# Exploring a minibinder for a Paenibacillaceae group-specific protein

The target is a group-specific protein from Paenibacillaceae.

Target sequence: MANPLSNKKKIRGWKRRMKQIEQWKQRHIDLDIEQLCQNKRDYVKLWGIDPFYRFTRRNPPIWYSRLILEAMIEVYQSWFGQMKRLNEPFYLKIWLYNPNFINSQIVVAFRECLHYYDNTFDKSNDKKAFPSHFYGDIPGLQELNWELAIDSDDYWLSDLEEDISLGFRSGKDIEAIKNKAYKYATVKLSFGEDTVYHVRVGDVWLGEII

Starting binder sequence: SEVEEMVNYLISDFKKENAGKTDKKEIIEDAEALEEILLQFVRHNAENREERRRLRRLVKREMSEYMEEVRRQ

Backbone model:
Amino acid sequence: MANPLSNKKKIRGWKRRMKQIEQWKQRHIDLDIEQLCQNKRDYVKLWGIDPFYRFTRRNPPIWYSRLILEAMIEVYQSWFGQMKRLNEPFYLKIWLYNPNFINSQIVVAFRECLHYYDNTFDKSNDKKAFPSHFYGDIPGLQELNWELAIDSDDYWLSDLEEDISLGFRSGKDIEAIKNKAYKYATVKLSFGEDTVYHVRVGDVWLGEII
Amino acid sequence: SEVEEMVNYLISDFKKENAGKTDKKEIIEDAEALEEILLQFVRHNAENREERRRLRRLVKREMSEYMEEVRRQ
């Protein structure tokens, strides 16, 4: 791998960050399916946020994002092999957010939880290709099939109204959210109805081995 | 929950990283950015709506109290 500092920009603590990514990878590379089953925990959501929590105030630089994604793909490939040995149906995908990379994660689900995440995302009608130029030549990236979905912020009307009553928002914010939403839904609740507005804030690329 | 544990960890780590710093404006700006990131994290990862509401309020309360404390310095 080329030295990430070759672009003349001084990056403080890059050796420590590389070590953190390697430790995170080693901590998660083995999925203990037997233990999950004993604990009736037929799913795992593994966030990449641990390796880059020092960047929580802003997205990590692109070179660091590439290293994190490379580590996530290695963990994914290991989990894939382990889930294949179960010889049962399973859900296993990378959820790769752009621009909100900090939300990116590996999600596995099986048995009673197999369908937990089937309808998590609305599929996008956009005709765009996976942004491979952004991530470069990461080992294993091409083995994954990438499907484009919508990264949305979901706003419940009752939450917005509560924020207004508490002084955290103005009524103008509700109208702006309604106008930006690409869809909304009305949900029946025990004590009446509520509405959720879905505002597109980016892309989610769903990666999996077919 | 794992989401709540991550939120608490990130807030605690942020407070420790900024302990002893004197630039209040920079601390407040960074805290506002962290709050937005945490709210986004909660919206995407909470197990259900009730947990999302609870964690949203936790984030807002913790960050507001911290920023108020910083301003009083």

All structures and binding changes described here are computed predictions, not measurements.

## 1. N45K

Problem: Asn45, on the binder's second helix, hydrogen-bonds to the target's Trp47 and Gln105 and rests against that tryptophan. Does N45K improve predicted binding?

Solution: No, predicted binding gets worse, and the starting design remains the baseline. The variant has no reliable docking position. A long, charged lysine probably cannot reproduce the compact amide's hydrogen bonds.

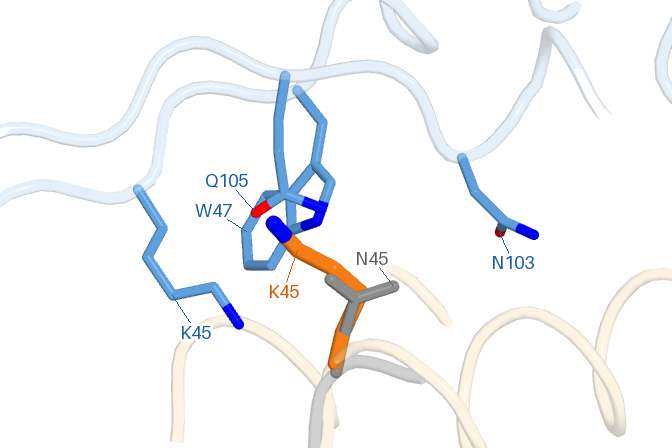
N45K near target Lys45, Trp47, Asn103 and Gln105, with the variant laid onto the earlier pose (old side chain gray, new orange, target blue). Each close-up shows one of several predicted models, with close polar atoms joined by dashes; some don't hold up in repeat predictions, and the text doesn't count them.

## 2. F41S

Problem: Phe41, also on helix 2, lies against the target's Trp47 and Ile49. Would F41S disrupt binding?

Solution: Yes, modelled binding is disrupted, so the baseline stays. Serine hydrogen-bonds to target Asn103, but the binder shifts and its Met6 and Leu10 lose hydrophobic contacts. A small polar group seems a poor replacement for a ring covering a greasy patch.

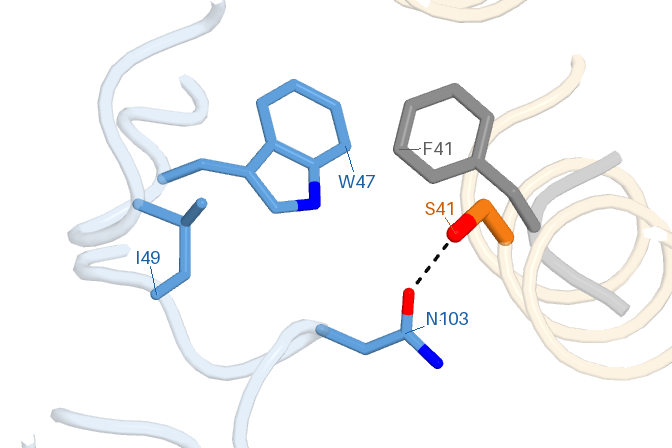
F41S with target Trp47, Ile49 and Asn103.

## 3. F41A, R52M and R53K

Problem: While binder Phe41 covers target Trp47 and Ile49, Arg52 and Arg53 on the binder's third helix form salt bridges with target Asp159. State how F41A, R52M and R53K together alter the interaction.

Solution: The predicted interaction is greatly diminished, and none is kept. No dependable arrangement of the complex emerges. Losing the ring is a plausible cause, given F41S, but the arginine substitutions could contribute.

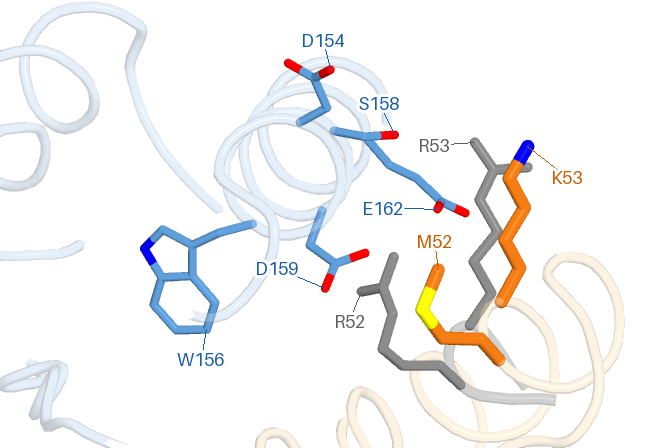
R52M and R53K near target Asp154, Trp156, Ser158, Asp159 and Glu162.

## 4. M6R, N45H and R53E

Problem: Met6, on the binder's first helix, touches target Ile49. Binder Asn45 bonds to target Trp47 and Gln105, and binder Arg53 pairs with target Asp159. Is the M6R, N45H, R53E variant a stronger binder?

Solution: No, it is predicted to be much weaker and is dropped. Its placement is uncertain. Charge beside a hydrophobic residue, a bulkier group at 45 and an acid facing an acid could each hurt.

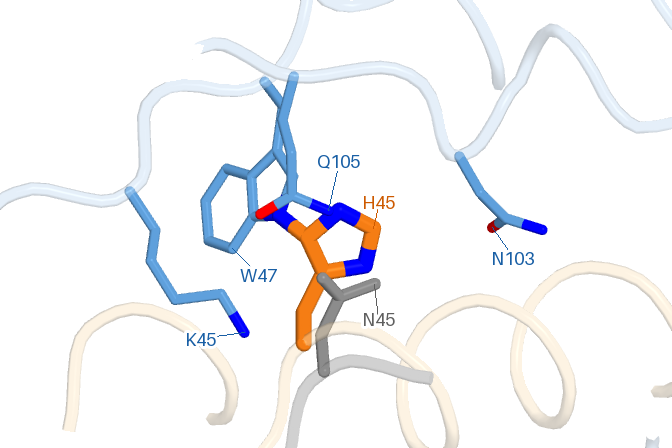
N45H near target Lys45, Trp47, Asn103 and Gln105.

## 5. F41I

Problem: Binder Phe41 presents an aromatic ring to target Trp47 and Ile49. Is F41I a neutral change as far as binding goes?

Solution: No, it is computed to be detrimental, so phenylalanine stays. Isoleucine loses both partners and only grazes target Asn103. Hydrophobicity alone appears insufficient: the ring's reach and flat face probably matter.

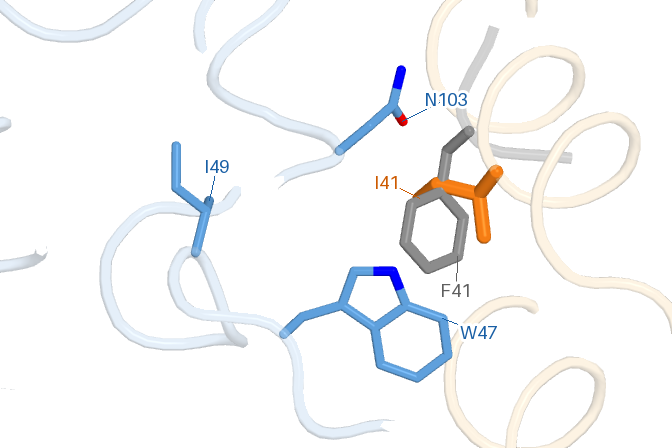
F41I with target Trp47, Ile49 and Asn103.

## 6. I28V and A33G

Problem: On the binder's helix 2, Ile28 makes no lasting target contact and Ala33 just brushes target Arg57. Do I28V and A33G improve binding?

Solution: Yes, predicted binding improves, and this variant becomes the baseline. Neither new residue engages the target. Elsewhere, binder Glu17 and Glu29 gain salt bridges to target Arg16 and Arg57, respectively. The helices may settle differently, but neither substitution can be credited alone.

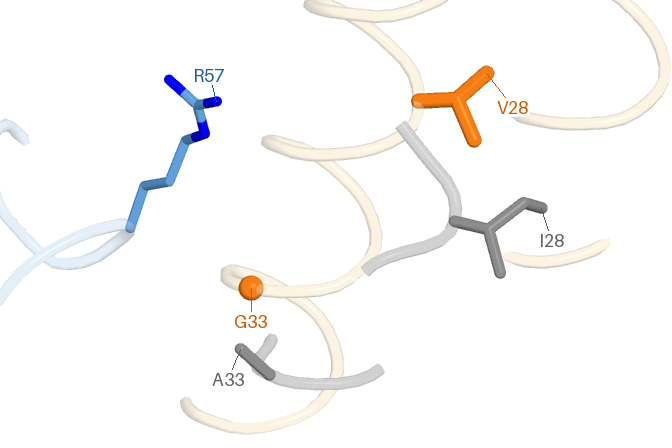
A33G and I28V with target Arg57.

## 7. R52H, R54K and K60R

Problem: In the new baseline, Arg52, Arg54 and Lys60 on the binder's helix 3 all lack persistent target contacts. Would R52H, R54K and K60R disrupt binding?

Solution: No, they enhance modelled binding, and all three join the baseline. Binder Arg60 forms a salt bridge with target Asp163 and leans on Phe168. Binder His52 skims target Trp156 and Asp159, while Lys54 stays unengaged. Arginine's flat, charged tip suits an acid beside an aromatic ring, though its contribution is not isolated.

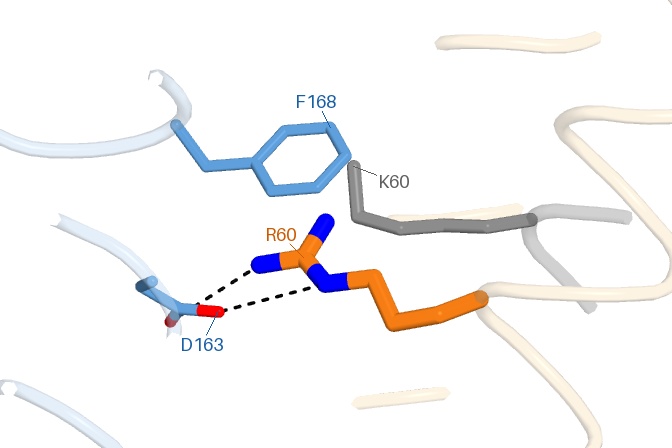
K60R with target Asp163 and Phe168.

## 8. D13V, R53V and R60W

Problem: Binder Asp13, on helix 1, hydrogen-bonds to target Tyr53 and pairs with target Arg54. Binder Arg53 now rests on target Phe191, and Arg60 meets target Asp163 and Phe168. State how D13V, R53V and R60W alter the interaction.

Solution: The computed interaction is sharply diminished, and the baseline holds. Val13 touches target Arg54, Val53 touches target Asp159, and Trp60 lies against target Asp163, Phe168 and Arg169. Setting nonpolar groups against charged partners while giving up salt bridges is probably a bad trade.

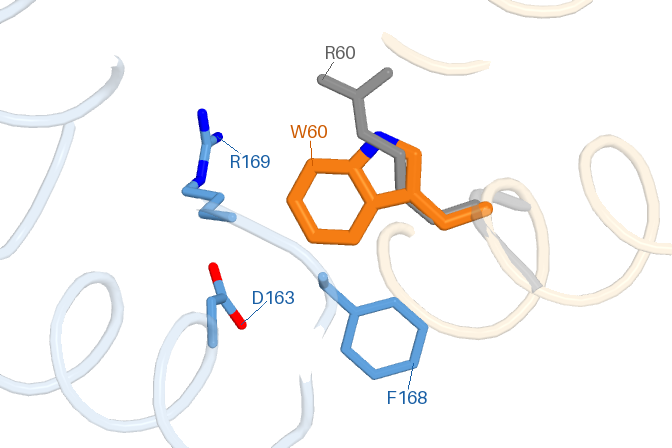
R60W with target Asp163, Phe168 and Arg169, with the old binder laid onto the new pose.

## 9. L10F and R49Q

Problem: Binder Leu10, on helix 1, nestles against target Ile49 and Tyr53. Binder Arg49, on helix 3, forms salt bridges with target Asp159 and Asp194, hydrogen-bonds to Ser158, and contacts Trp156 and Leu189. Is the L10F, R49Q variant a stronger binder?

Solution: No, it is expected to bind far more weakly and is set aside. Phe10 meets target Phe52 instead, and Gln49 holds onto nothing. Losing arginine's network probably costs heavily, though the larger residue at 10 may share the blame.

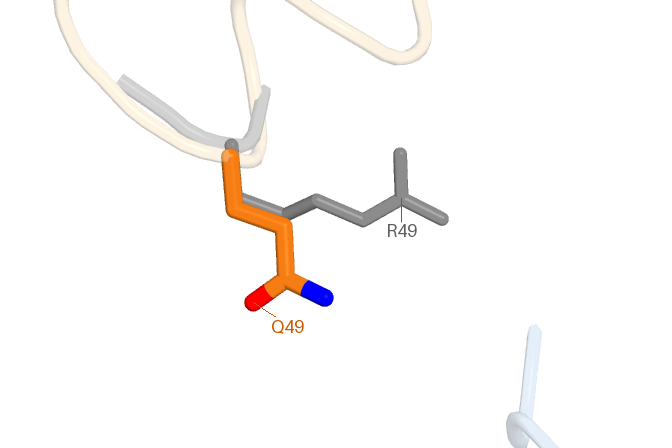
R49Q, with the old binder laid onto the new pose and no target residue close enough to draw.

## 10. R53Q and R60K

Problem: Binder Arg53 contacts target Phe191, while Arg60 engages target Asp163 and Phe168. Are R53Q and R60K together neutral for binding?

Solution: No, the pair is predicted to be detrimental and is not kept. Lys60 retains both partners, whereas Gln53 leaves Phe191 and barely reaches target Ser158 and Asp159. This suggests a role for position 53, without separating the two effects.

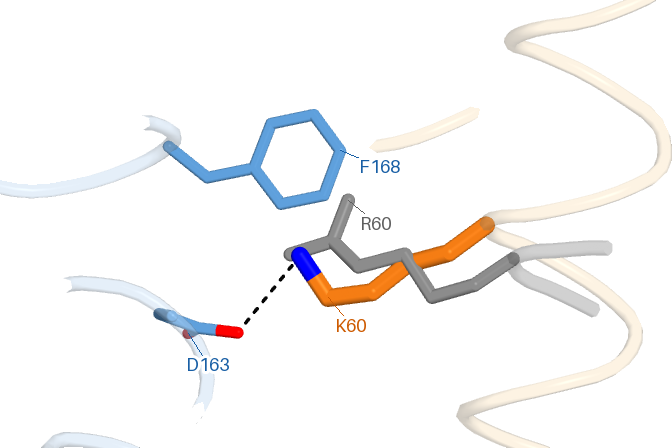
R60K with target Asp163 and Phe168.

## 11. E2D

Problem: Glu2, near the start of the binder's helix 1, forms a salt bridge with target Arg41. Does E2D improve binding?

Solution: No, it is roughly neutral in the prediction, so the baseline keeps glutamate. Aspartate preserves the salt bridge and touches target Trp47. Either acid seems able to reach.

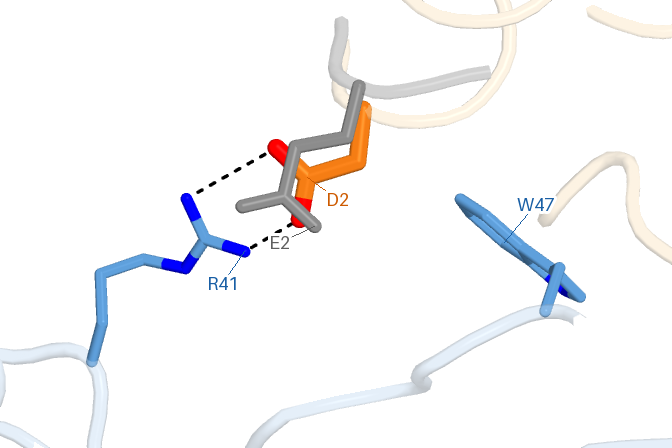
E2D with target Arg41 and Trp47.

## 12. F14Y

Problem: Phe14, on the binder's helix 1, only lightly touches target Tyr53. Would F14Y disrupt binding?

Solution: No, modelled binding looks undisturbed, and the baseline is unchanged. Tyrosine finds no stable partner. Some salt bridges vanish elsewhere, including binder Asp13's to target Arg54, while binder Asn45 gains a hydrogen bond to target Asn103. Position 14 appears peripheral enough to tolerate a hydroxyl.

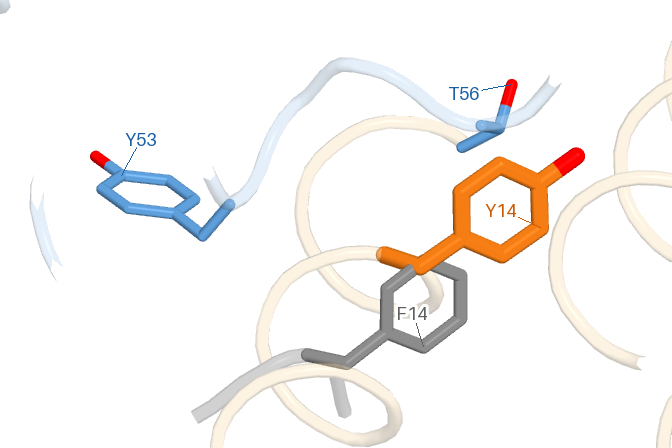
F14Y with target Tyr53 and Thr56.

## 13. R49N

Problem: Binder Arg49 links target Asp159 and Asp194 while also engaging Trp156, Ser158 and Leu189. State how R49N alters the interaction.

Solution: The predicted interaction is severely diminished, so arginine stays. Asparagine keeps only the Trp156 contact. With no other substitution involved, the loss suggests that a short, neutral side chain cannot serve this acidic site.

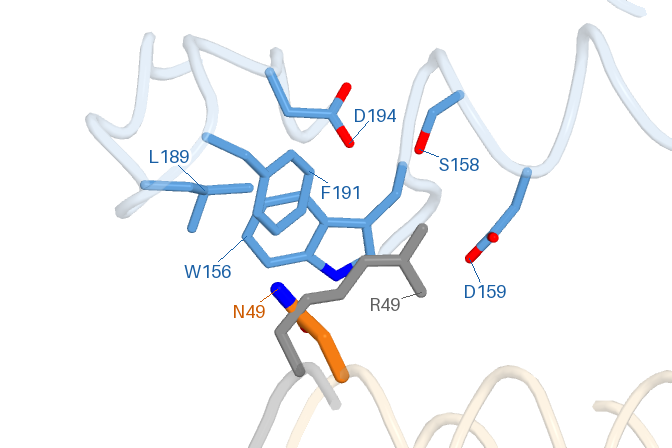
R49N with target Trp156, Ser158, Asp159, Leu189, Phe191 and Asp194.

## 14. L55V

Problem: Leu55, on the binder's helix 3, has no sustained contact with the target. Is the L55V variant a stronger binder?

Solution: Yes, it is predicted to be stronger and becomes the baseline. Valine also stays off the target, but binder Leu34 now meets target Tyr53 and binder Glu47 hydrogen-bonds to target Tyr43. The effect may be indirect, as position 55's own contacts do not explain it.

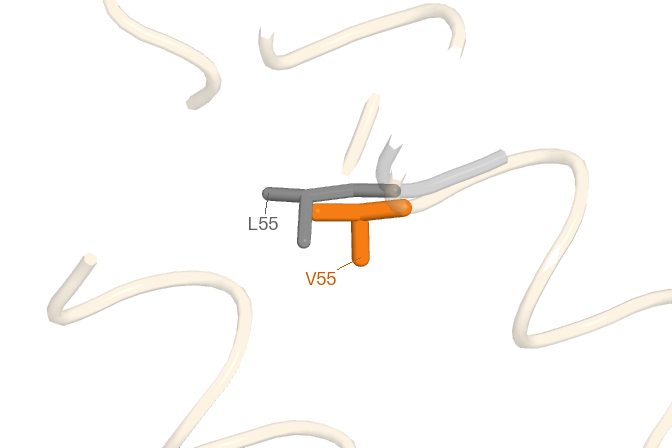
L55V, with no target residue close enough to draw.

## 15. R49K

Problem: Binder Arg49 still pairs with target Asp159 and Asp194 and reaches Trp156, Ser158 and Leu189. Is R49K a neutral change?

Solution: No, it is computed to be detrimental, and the baseline stands. Lysine keeps the salt bridges and Trp156 but loses Ser158 and Leu189. Positive charge apparently does part of the job, with arginine's broader hydrogen-bonding head doing the rest.

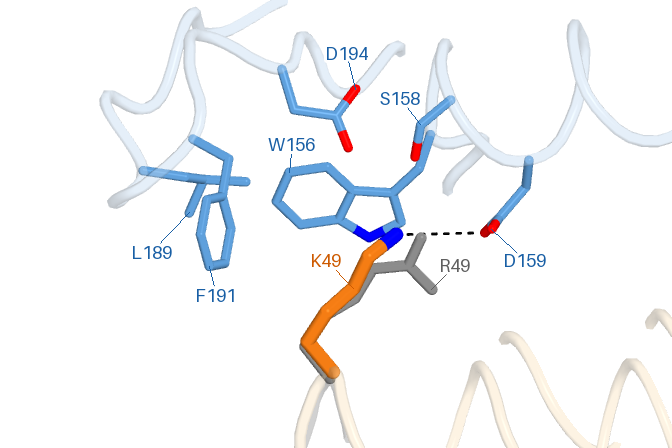
R49K with target Trp156, Ser158, Asp159, Leu189, Phe191 and Asp194.

## What this target wants from a binder

The best design is variant 14, carrying I28V, A33G, R52H, R54K, L55V and K60R. It is predicted to bind far better than the starting design, with a confidently modelled interface.

Final binder sequence: SEVEEMVNYLISDFKKENAGKTDKKEIVEDAEGLEEILLQFVRHNAENREEHRKVRRLVRREMSEYMEEVRRQ

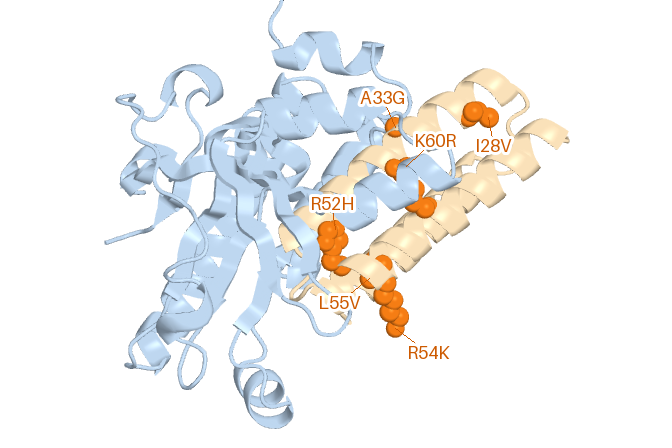
The final complex, with the target pale blue, the binder pale orange and side chains that differ from the start as orange spheres.

The predictions favor hydrophobic cover for the target's Trp47, Ile49 and Tyr53. Binder Phe41 is central, supported by Val3, Met6, Leu10, Leu34 and Ile37. Beside it, they favor compact Asn45, which hydrogen-bonds to target Lys45, Trp47 and Gln105.

On helix 3, they favor positive side chains facing the target's acids, above all Arg49 against Asp159 and Asp194. Binder Arg56, Arg57 and Arg60 extend this pairing to target Glu162 and Asp163, while Arg53 rests on target Phe191, though none of these is tested alone. On helix 1, acids at 2 and 13 meet target Arg41 and Arg54.

Either acid at binder position 2 and either phenylalanine or tyrosine at 14 appear acceptable, and smaller residues away from the interface, such as Val55, can help. The predictions argue against giving up the ring at 41, putting lysine at 45, swapping several charged contacts for nonpolar ones, or replacing Arg49, even with lysine.